Designing an antibody against a surface of mixed acidic and hydrophobic character

A protein surface that mixes carboxylates with aromatic and aliphatic side chains makes competing demands on a binder. Charged groups offer salt bridges and hydrogen bonds but are costly to strip of water, while nonpolar groups reward burial only if the opposing shape fits. The site considered here, on D-alanine--poly(phosphoribitol) ligase subunit 2 from a Lachnospiraceae bacterium, presents both kinds of chemistry across its helices and loops. The binder is an antibody Fv. All structures, and all judgments of whether a swap helps, harms or leaves binding alone, come from computation rather than measurement.

Target sequence: MKKMKQVHLEDITRLLKEIQPLGNYEKDTPLYESGYVDSLTIFGRVLPELEKTYGIKVEPPELIPENFETPAAILKYLECKLS

Starting Fv: VH: QVQLQESGAELVRPGASVKLSCKASGYTSTSYTMNWVKQRPGQGLEWIGNIRPSSGKTNYNQKFKDKATLTVDKSSNTAYIQLSSPTSEDSAVYYCTRSFLGIQYWGQGTTLTVSA VL: DIQLTQSPALMSASPGEKVTMTCSASSSVKEVYWYQQKPRSSPKPWIYLQSNLYSGVPARFSGSGSGTSYSLTISSMEAEDAATYYCQQLSRTSSTFGGGTKLELK

Here is the predicted structure of the unmutated complex.
């Protein structure tokens, strides 16, 4: 399976804005606690789009705050998955 | 990983104030809402309320609003439940719980016994 | 307040039988969770966000539902599945548990 070679914070915030346009997303915006997205949106839309876009599989043990609570966390997680 | 460590078992006399604690660890974010749940012996689960650590804002089940007071200490990432004027009806296991992206984290529970 | 009614309160099943239990909400809810609890043990997270199994939960379990109607199904009963199952609705400002369904091995 081919992986995308490079991911930037802007790619992630743009994806989030496409999914929930009413939100404001910066590197440390807490995605769930800010109220912009709920758990169903993160689990049902954000994660599948990340998997599709980057050719990865998010495994259940990886669903932890360190990996997904902010755009910066998602960036770091993707960098690890793609390396 | 994420852990919710609750305080140890308590035995109190009726009317003696009691304060139970729940310390969160295993990740850096302290902003997630903490919930408290009660279960009496042989009974079901009851939601008591929750507290948002960043603001101290609370929401209570109406049944518990005059019984329970929820507080947090942000510096130690510890949440507390204080029970006023305990009676035998307050004898139960008390759980703290937290949700992240739909994943539920539960403390091990604290047994409170209010002696007759 | 949102009320959750679990049905039946008590049921029995023989090994291999299909088991279905329900959780009905008094008004529409978005996040429903299921817990398995055995005697002298804490509740164990079992299903999250209506239909997703926690790690280690056997594939014979499933959850479904939306709006006011939710269910937990065991495709083929095993002895270890005897337990009480609770449903929970959760929002940022409130939560409710159902009264539980006690599942016994026949």
């Amino acid at each position: 399976m081919k992986k995308m070679k490079q991911v930037h914070l802007e790619d992630i915030t743009r994806l989030l804005k496409e999914i929930q346009p009413l939100g404001n997303y910066e590197k440390d915006t807490p995605l769930y606690e800010s109220g912009y997205v709920d758990s169903l949106t993160i689990f049902g839309r954000v994660l599948p789009e990340l998997e599709k876009t980057y050719g990865i599989k998010v495994e259940p043990p990886e669903l932890i705050p360190e990996n997904f609570e902010t755009p910066a966390a998602i960036l770091k997680y993707l960098e690890c998955k793609l390396s | 990983q994420v852990q919710l460590q609750e305080s140890g078992a308590e035995l109190v006399r009726p009317g003696a104030s009691v304060k139970l604690s729940c310390k969160a660890s295993g990740y850096t974010s302290t902003s997630y809402t903490m919930n408290w749940v009660k279960q009496r012996p042989g009974q079901g689960l009851e939601w008591i309320g929750n507290i948002r650590p960043s603001s101290g804002k609370t929401n209570y089940n109406q049944k518990f609003k005059d019984k329970a007071t929820l507080t947090v200490d942000k510096s130690s990432n510890t949440a507390y439940i204080q029970l006023s004027s305990p009676t035998s009806e307050d004898s139960a296991v008390y759980y703290c719980t937290r949700s992240f992206l739909g994943i539920q984290y539960w403390g091990q529970g604290t047994t409170l016994t209010v002696s007759a | 307040d949102i009320q959750l009614t679990q049905s039946p309160a008590l049921m029995s099943a023989s090994p291999g039988e299909k088991v279905t239990m329900t959780c009905s909400a008094s008004s529409s809810v978005k996040e429903v969770y299921w817990y398995q609890q055995k005697p002298r043990s804490s509740p164990k997270p079992w299903i999250y966000l209506q239909s997703n199994l926690y790690s280690g939960v056997p594939a014979r379990f499933s959850g479904s539902g939306s709006g006011t109607s939710y269910s937990l199904t065991i495709s083929s009963m095993e002895a270890e599945d005897a337990a009480t199952y609770y449903c929970q609705q959760l929002s940022r400002t409130s939560s409710t548990f159902g009264g539980g369904t006690k599942l016994e091995l026949k």

The prefixes H: and L: mark the antibody's heavy and light chains, and residues without a prefix belong to the target. Numbering runs sequentially along each chain and follows no antibody scheme. Each step is made from, and compared with, the best design so far, called the parent sequence.

The first step, H:R52P in CDR-H2, ranks about level with the starting design, which remains the parent sequence. H:Arg52 forms a salt bridge with Glu33 in a target loop, whereas proline only grazes that residue. The ion pair therefore seems to contribute little net benefit, perhaps because its attraction is offset by the cost of desolvating both charges.

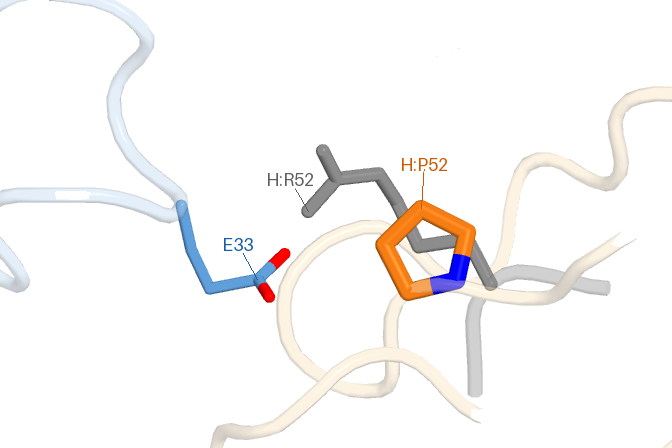
H:R52P beside Glu33, with the old side chain in gray, the new one in orange and the target residue in blue. Dashes in these pictures mark polar contacts in a single prediction; a bond that most other predictions lack is treated as absent in the text.

The pair H:R52D + H:L101R ranks far worse. In the parent, H:Arg52 pairs with Glu33, and H:Leu101 of CDR-H3 rests against Ile42 and Phe68. The variant cannot be placed reliably on the target, so its contacts are unknown. Aspartate could repel Glu33, and arginine would bring a charge to a nonpolar patch; either or both may account for the loss.

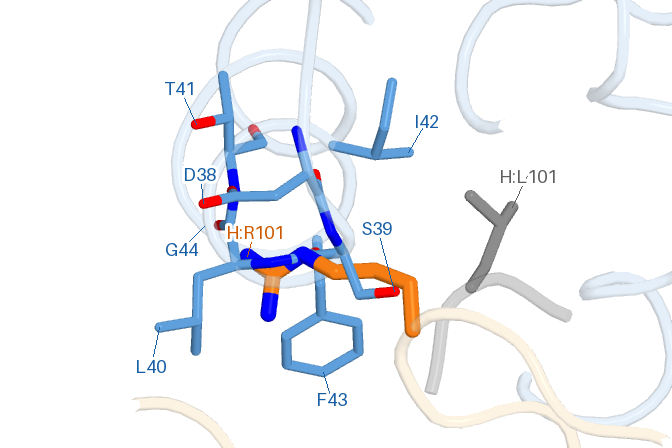
H:L101R, with the variant laid onto the parent's pose, near target residues Asp38 to Gly44.

H:T33H + L:E31L, in CDR-H1 and CDR-L1, gives a predicted loss. The original residues make only glancing contact, H:Thr33 with Glu33 and L:Glu31 with Tyr32 and Ser39, and the variant has no dependable binding geometry. Such light contacts do not explain the result.

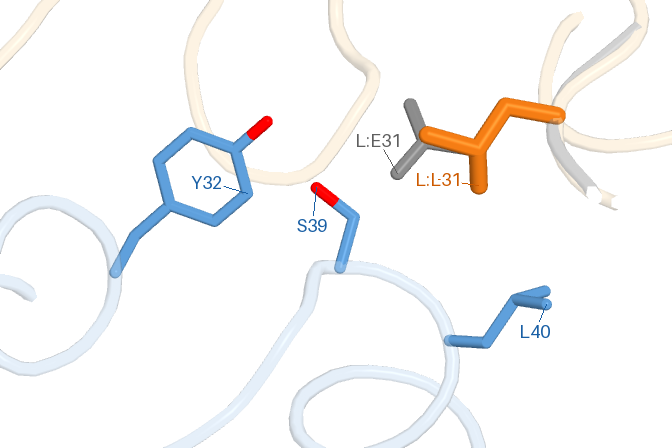
L:E31L superimposed on the parent's pose, alongside Tyr32, Ser39 and Leu40.

With L:Y48F + L:L49P, the antibody is expected to be a weaker binder. The framework residue L:Tyr48 lies against Phe43, while L:Leu49 of CDR-L2 covers Ser39, Leu40 and Phe43 on the same target helix. Where the replacements sit is uncertain. Phenylalanine removes only a hydroxyl, whereas proline shortens the side chain's reach and constrains the backbone, making it the more drastic swap, although this step cannot separate the two.

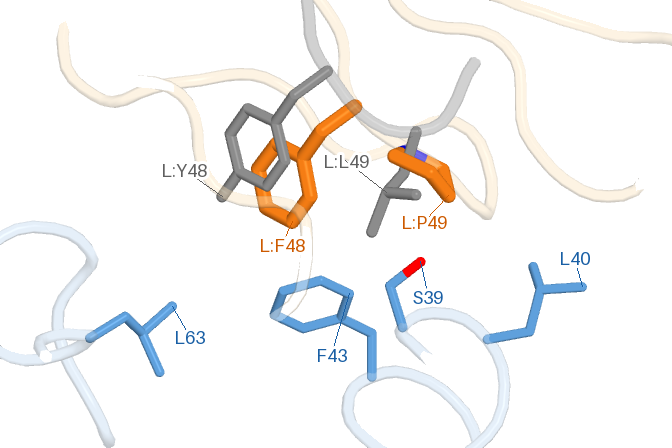
L:Y48F + L:L49P with target residues Ser39, Leu40, Phe43 and Leu63.

The combination H:S29T + L:L49A scores below the parent sequence. H:Ser29 in CDR-H1 hydrogen-bonds to Glu69, and L:Leu49 supplies the helix contacts just described. No trustworthy complex emerges for the variant. Threonine retains a hydroxyl while alanine gives up most of leucine's nonpolar surface, so reduced coverage of Phe43 is a plausible cause, though the added methyl at H:29 could also matter.

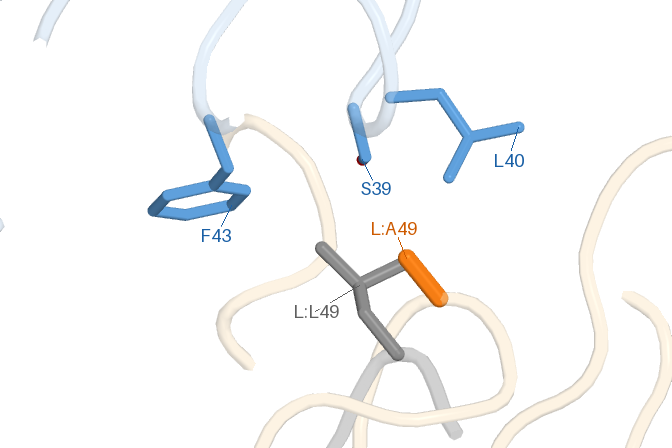
L:L49A opposite Ser39, Leu40 and Phe43.

The single swap H:G102I in CDR-H3 brings a large predicted gain and is carried forward. Glycine offers a backbone hydrogen bond to Ser39; isoleucine instead lays a branched side chain against Phe43. The surroundings adjust as well. H:Phe100 and H:Leu101 now reach Tyr32 and H:Ser29 meets Pro65, while H:Leu101 leaves Phe68 and L:Arg92 loses its hydrogen bond to the Val37 backbone. Burial of more aromatic surface on the target probably outweighs what is given up.

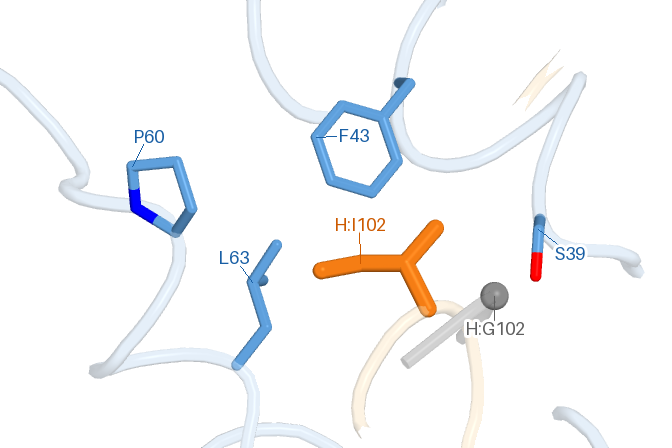
H:G102I among Ser39, Phe43, Pro60 and Leu63.

On this new parent, H:F100Q + L:Y48T is computed to be strongly unfavorable. H:Phe100 in CDR-H3 nestles among Tyr32, Leu63, Ile64, Pro65, Phe68 and Glu69, whereas glutamine only touches Pro65 and hydrogen-bonds to Glu69. Threonine at L:48 gives up the Phe43 contact and finds no lasting substitute. H:Leu101 also trades Ile42 for Pro65, from which H:Tyr27 and H:Ser29 withdraw. The new hydrogen bond apparently cannot repay the packing lost when both rings are removed.

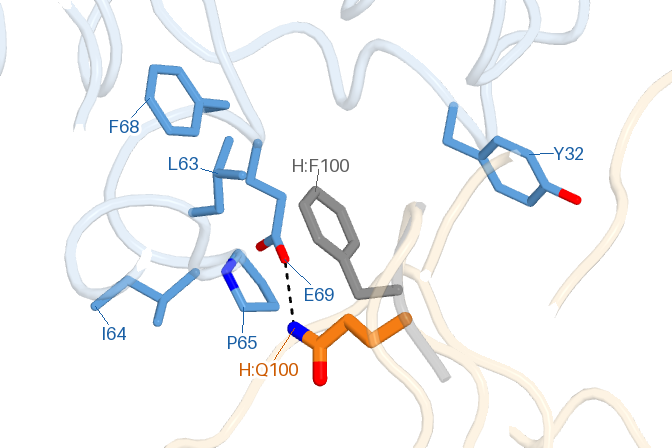
H:F100Q with Tyr32, Leu63, Ile64, Pro65, Phe68 and Glu69.

H:L101D scores far below the parent sequence. The leucine lies against Tyr32 and Ile42, and the aspartate variant settles into no credible arrangement. Because the two side chains have a similar branched shape, the likely problem is a carboxylate placed in nonpolar surroundings, with the target's Asp38 also nearby.

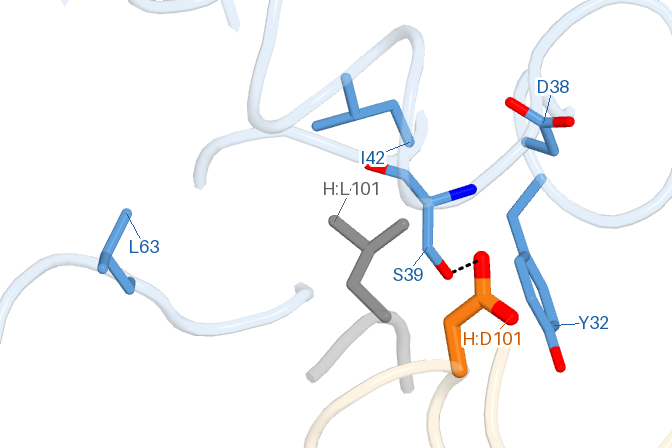
H:L101D near Tyr32, Asp38, Ser39, Ile42 and Leu63.

The step H:S99I + L:R92L ranks far better, and both swaps enter the parent sequence. H:Ser99 in CDR-H3 has no persistent target contact, and isoleucine only brushes Tyr32. In CDR-L3, L:Arg92 by now hydrogen-bonds to the Glu33 backbone and touches Gly35, whereas leucine lies against Tyr32 and Glu33. Elsewhere, H:Arg52 bonds to the Glu33 backbone, H:Leu101 meets Asp38 and the H:Ile102 backbone bonds to Ser39, while H:Tyr27 lets go of Pro65, Glu66 and Glu69. A more hydrophobic enclosure for Tyr32 may underlie the gain, but neither swap can be credited alone.

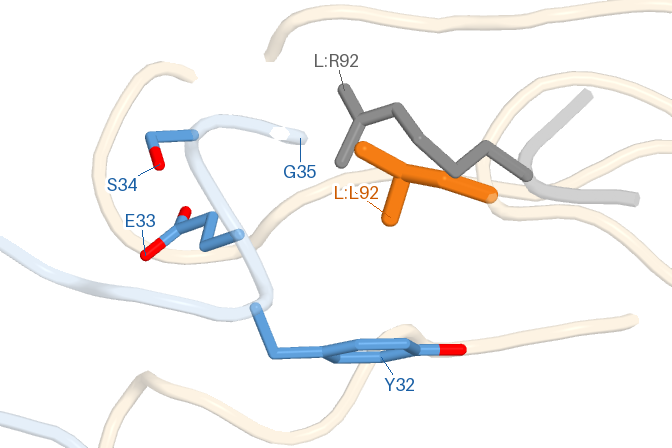
L:R92L beside the target stretch from Tyr32 to Gly35.

H:F100H produces a large predicted loss. Phenylalanine spans the surface formed by Tyr32, Leu63, Ile64, Pro65, Phe68 and Glu69, while the histidine variant cannot be positioned with any certainty. Histidine is also flat and aromatic, but it is smaller and much more polar, which suggests that this position depends on a hydrophobic ring.

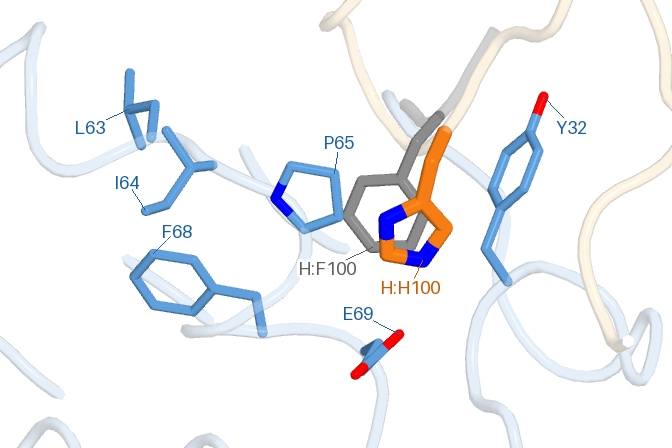
H:F100H amid Tyr32, Leu63, Ile64, Pro65, Phe68 and Glu69.

H:R52L + H:L101W is expected to be a stronger binder and becomes the parent sequence. Leucine at H:52 stays against Glu33 but loses arginine's hydrogen bond to its backbone. At H:101, leucine touches Tyr32, Asp38 and Ile42 and makes a backbone hydrogen bond to Ser39. Tryptophan extends across Leu31, Tyr32, Val37, Ser39, Ile42, Leu63 and Phe68, and hydrogen-bonds to the Val37 backbone. L:Asn52 also reaches Phe43, although H:Ile102 loses its Ser39 bond and L:Tyr48 parts from Pro60. The indole appears to fill a hollow that leucine only partly occupies, but its effect is not isolated from the swap at H:52.

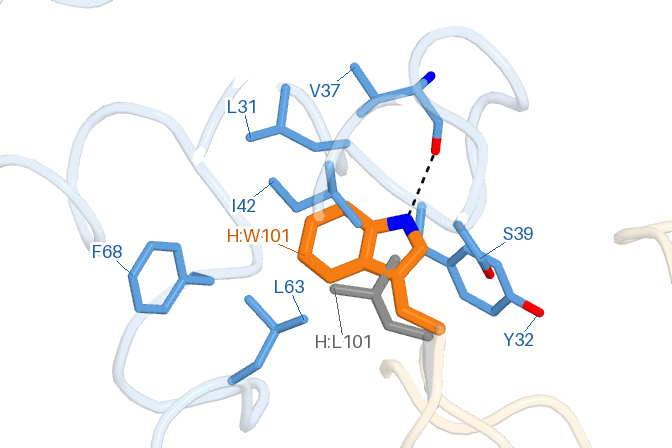
H:L101W with Leu31, Tyr32, Val37, Ser39, Ile42, Leu63 and Phe68.

H:Y27L + H:S55A leaves the ranking essentially unchanged and is not retained. H:Tyr27 in CDR-H1 only skims Glu66, and H:Ser55 in CDR-H2 makes a backbone hydrogen bond to Glu33. Neither replacement stays in contact with the target, so these interactions appear dispensable.

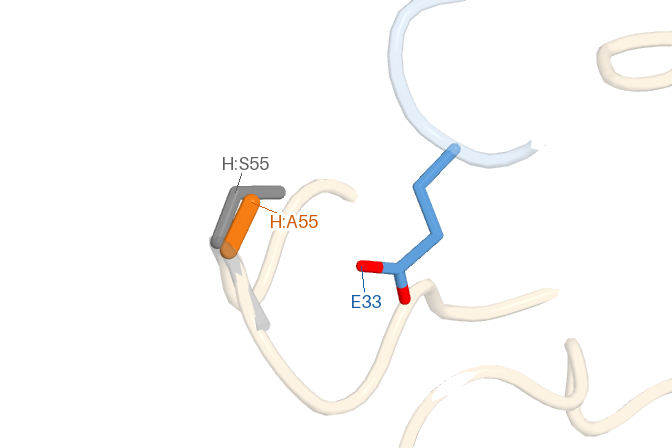
H:S55A next to Glu33.

With H:F100D, the design ranks far worse than the parent sequence. The phenylalanine ring sits against Tyr32, Leu63, Ile64, Pro65 and Glu69, and the aspartate variant yields no reliable complex. A short carboxylate would leave this mostly nonpolar surface uncovered and could repel Glu69. Since glutamine and histidine also accompany large predicted losses here, the removal of hydrophobic packing is the likeliest shared cause.

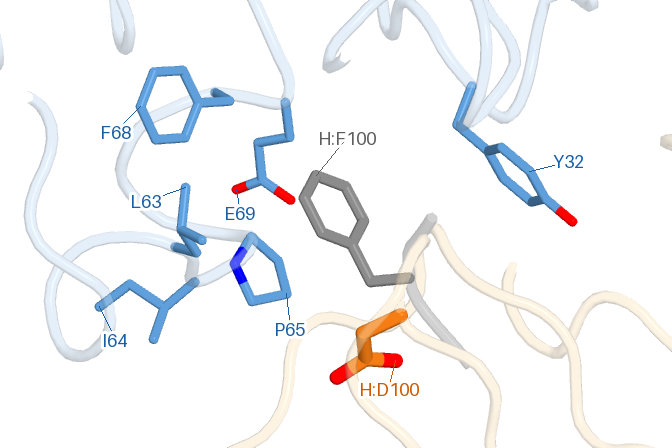
H:F100D with Tyr32, Leu63, Ile64, Pro65, Phe68 and Glu69.

The swaps H:T33S + L:L92I are computed to be roughly neutral, and the parent sequence stands. Serine reduces the threonine's contact with Tyr32 to a light touch, while isoleucine keeps the leucine's contact with Tyr32 but not that with Glu33. This region seems to tolerate conservative changes, perhaps because a nonpolar side chain still covers the tyrosine.

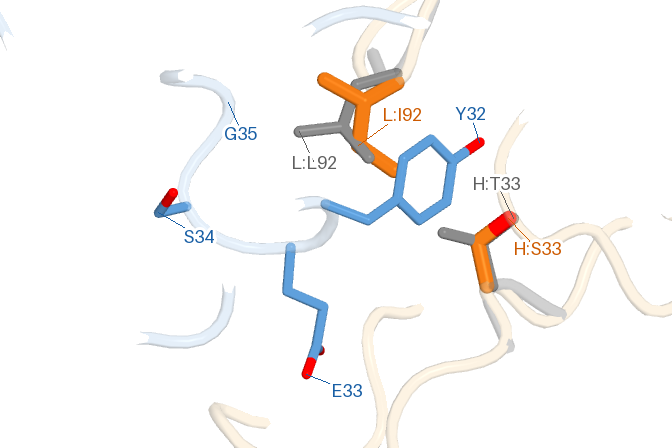
H:T33S + L:L92I beside Tyr32, Glu33, Ser34 and Gly35.

L:L49Q scores below the parent sequence and is not carried forward. Leucine rests on Ser39 and Phe43, whereas glutamine exchanges that packing for a hydrogen bond to the Ser39 backbone. H:Trp101 gains contact with Asp38 and H:Ile103 with Ile64, while H:Ile102 leaves Leu63. L:Glu31 loses both its bond to the Ser39 backbone and its close approach to the like-charged Asp38. Poorer coverage of Phe43 probably explains the result, which would also fit the earlier steps containing proline or alanine at L:49.

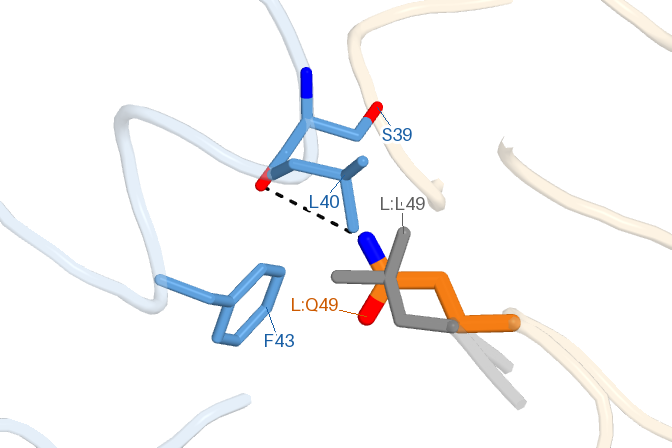
L:L49Q facing Ser39, Leu40 and Phe43.

The best design overall carries H:R52L + H:S99I + H:L101W + H:G102I + L:R92L. It ranks far better than the starting design, and its interface is predicted with confidence.

Final Fv: VH: QVQLQESGAELVRPGASVKLSCKASGYTSTSYTMNWVKQRPGQGLEWIGNILPSSGKTNYNQKFKDKATLTVDKSSNTAYIQLSSPTSEDSAVYYCTRIFWIIQYWGQGTTLTVSA VL: DIQLTQSPALMSASPGEKVTMTCSASSSVKEVYWYQQKPRSSPKPWIYLQSNLYSGVPARFSGSGSGTSYSLTISSMEAEDAATYYCQQLSLTSSTFGGGTKLELK

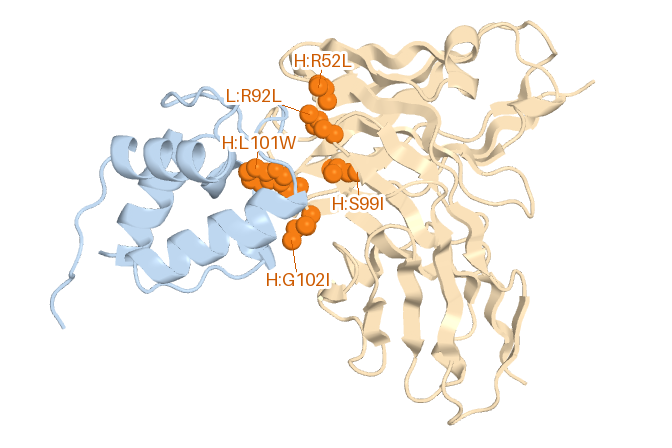
The whole final complex, with the target in pale blue, the antibody in pale orange and the side chains that differ from the start as orange spheres.

The predictions favor a binder that meets this target with a bulky, hydrophobic CDR-H3. They call for phenylalanine at H:100, against Tyr32 and the stretch from Leu63 to Pro65, and a large nonpolar residue at H:101, where tryptophan reaches from Leu31 to Phe68 and also bonds to the Val37 backbone. Isoleucine at H:102, against Phe43, is the only retained swap whose benefit is seen in isolation. On the light chain, the preferred arrangement keeps L:Tyr48 and L:Leu49 over Phe43 and places leucine or isoleucine at L:92 over Tyr32, although the effect at L:92 cannot be separated from that of H:Ile99.

Polar contacts surround this core in the final model: H:Ser29 and H:Ser31 bond to Glu69, H:Ser54 and H:Ser55 to Glu33, and L:Lys30 pairs with Asp38. Not every such contact is needed, as a salt bridge from H:52 to Glu33 appears optional. The predictions advise against charge at H:100 or H:101, smaller polar replacements for H:Phe100, and short or polar side chains at L:49. Where a hydrogen bond comes at the expense of covering the target's nonpolar surface, they favor keeping that surface covered.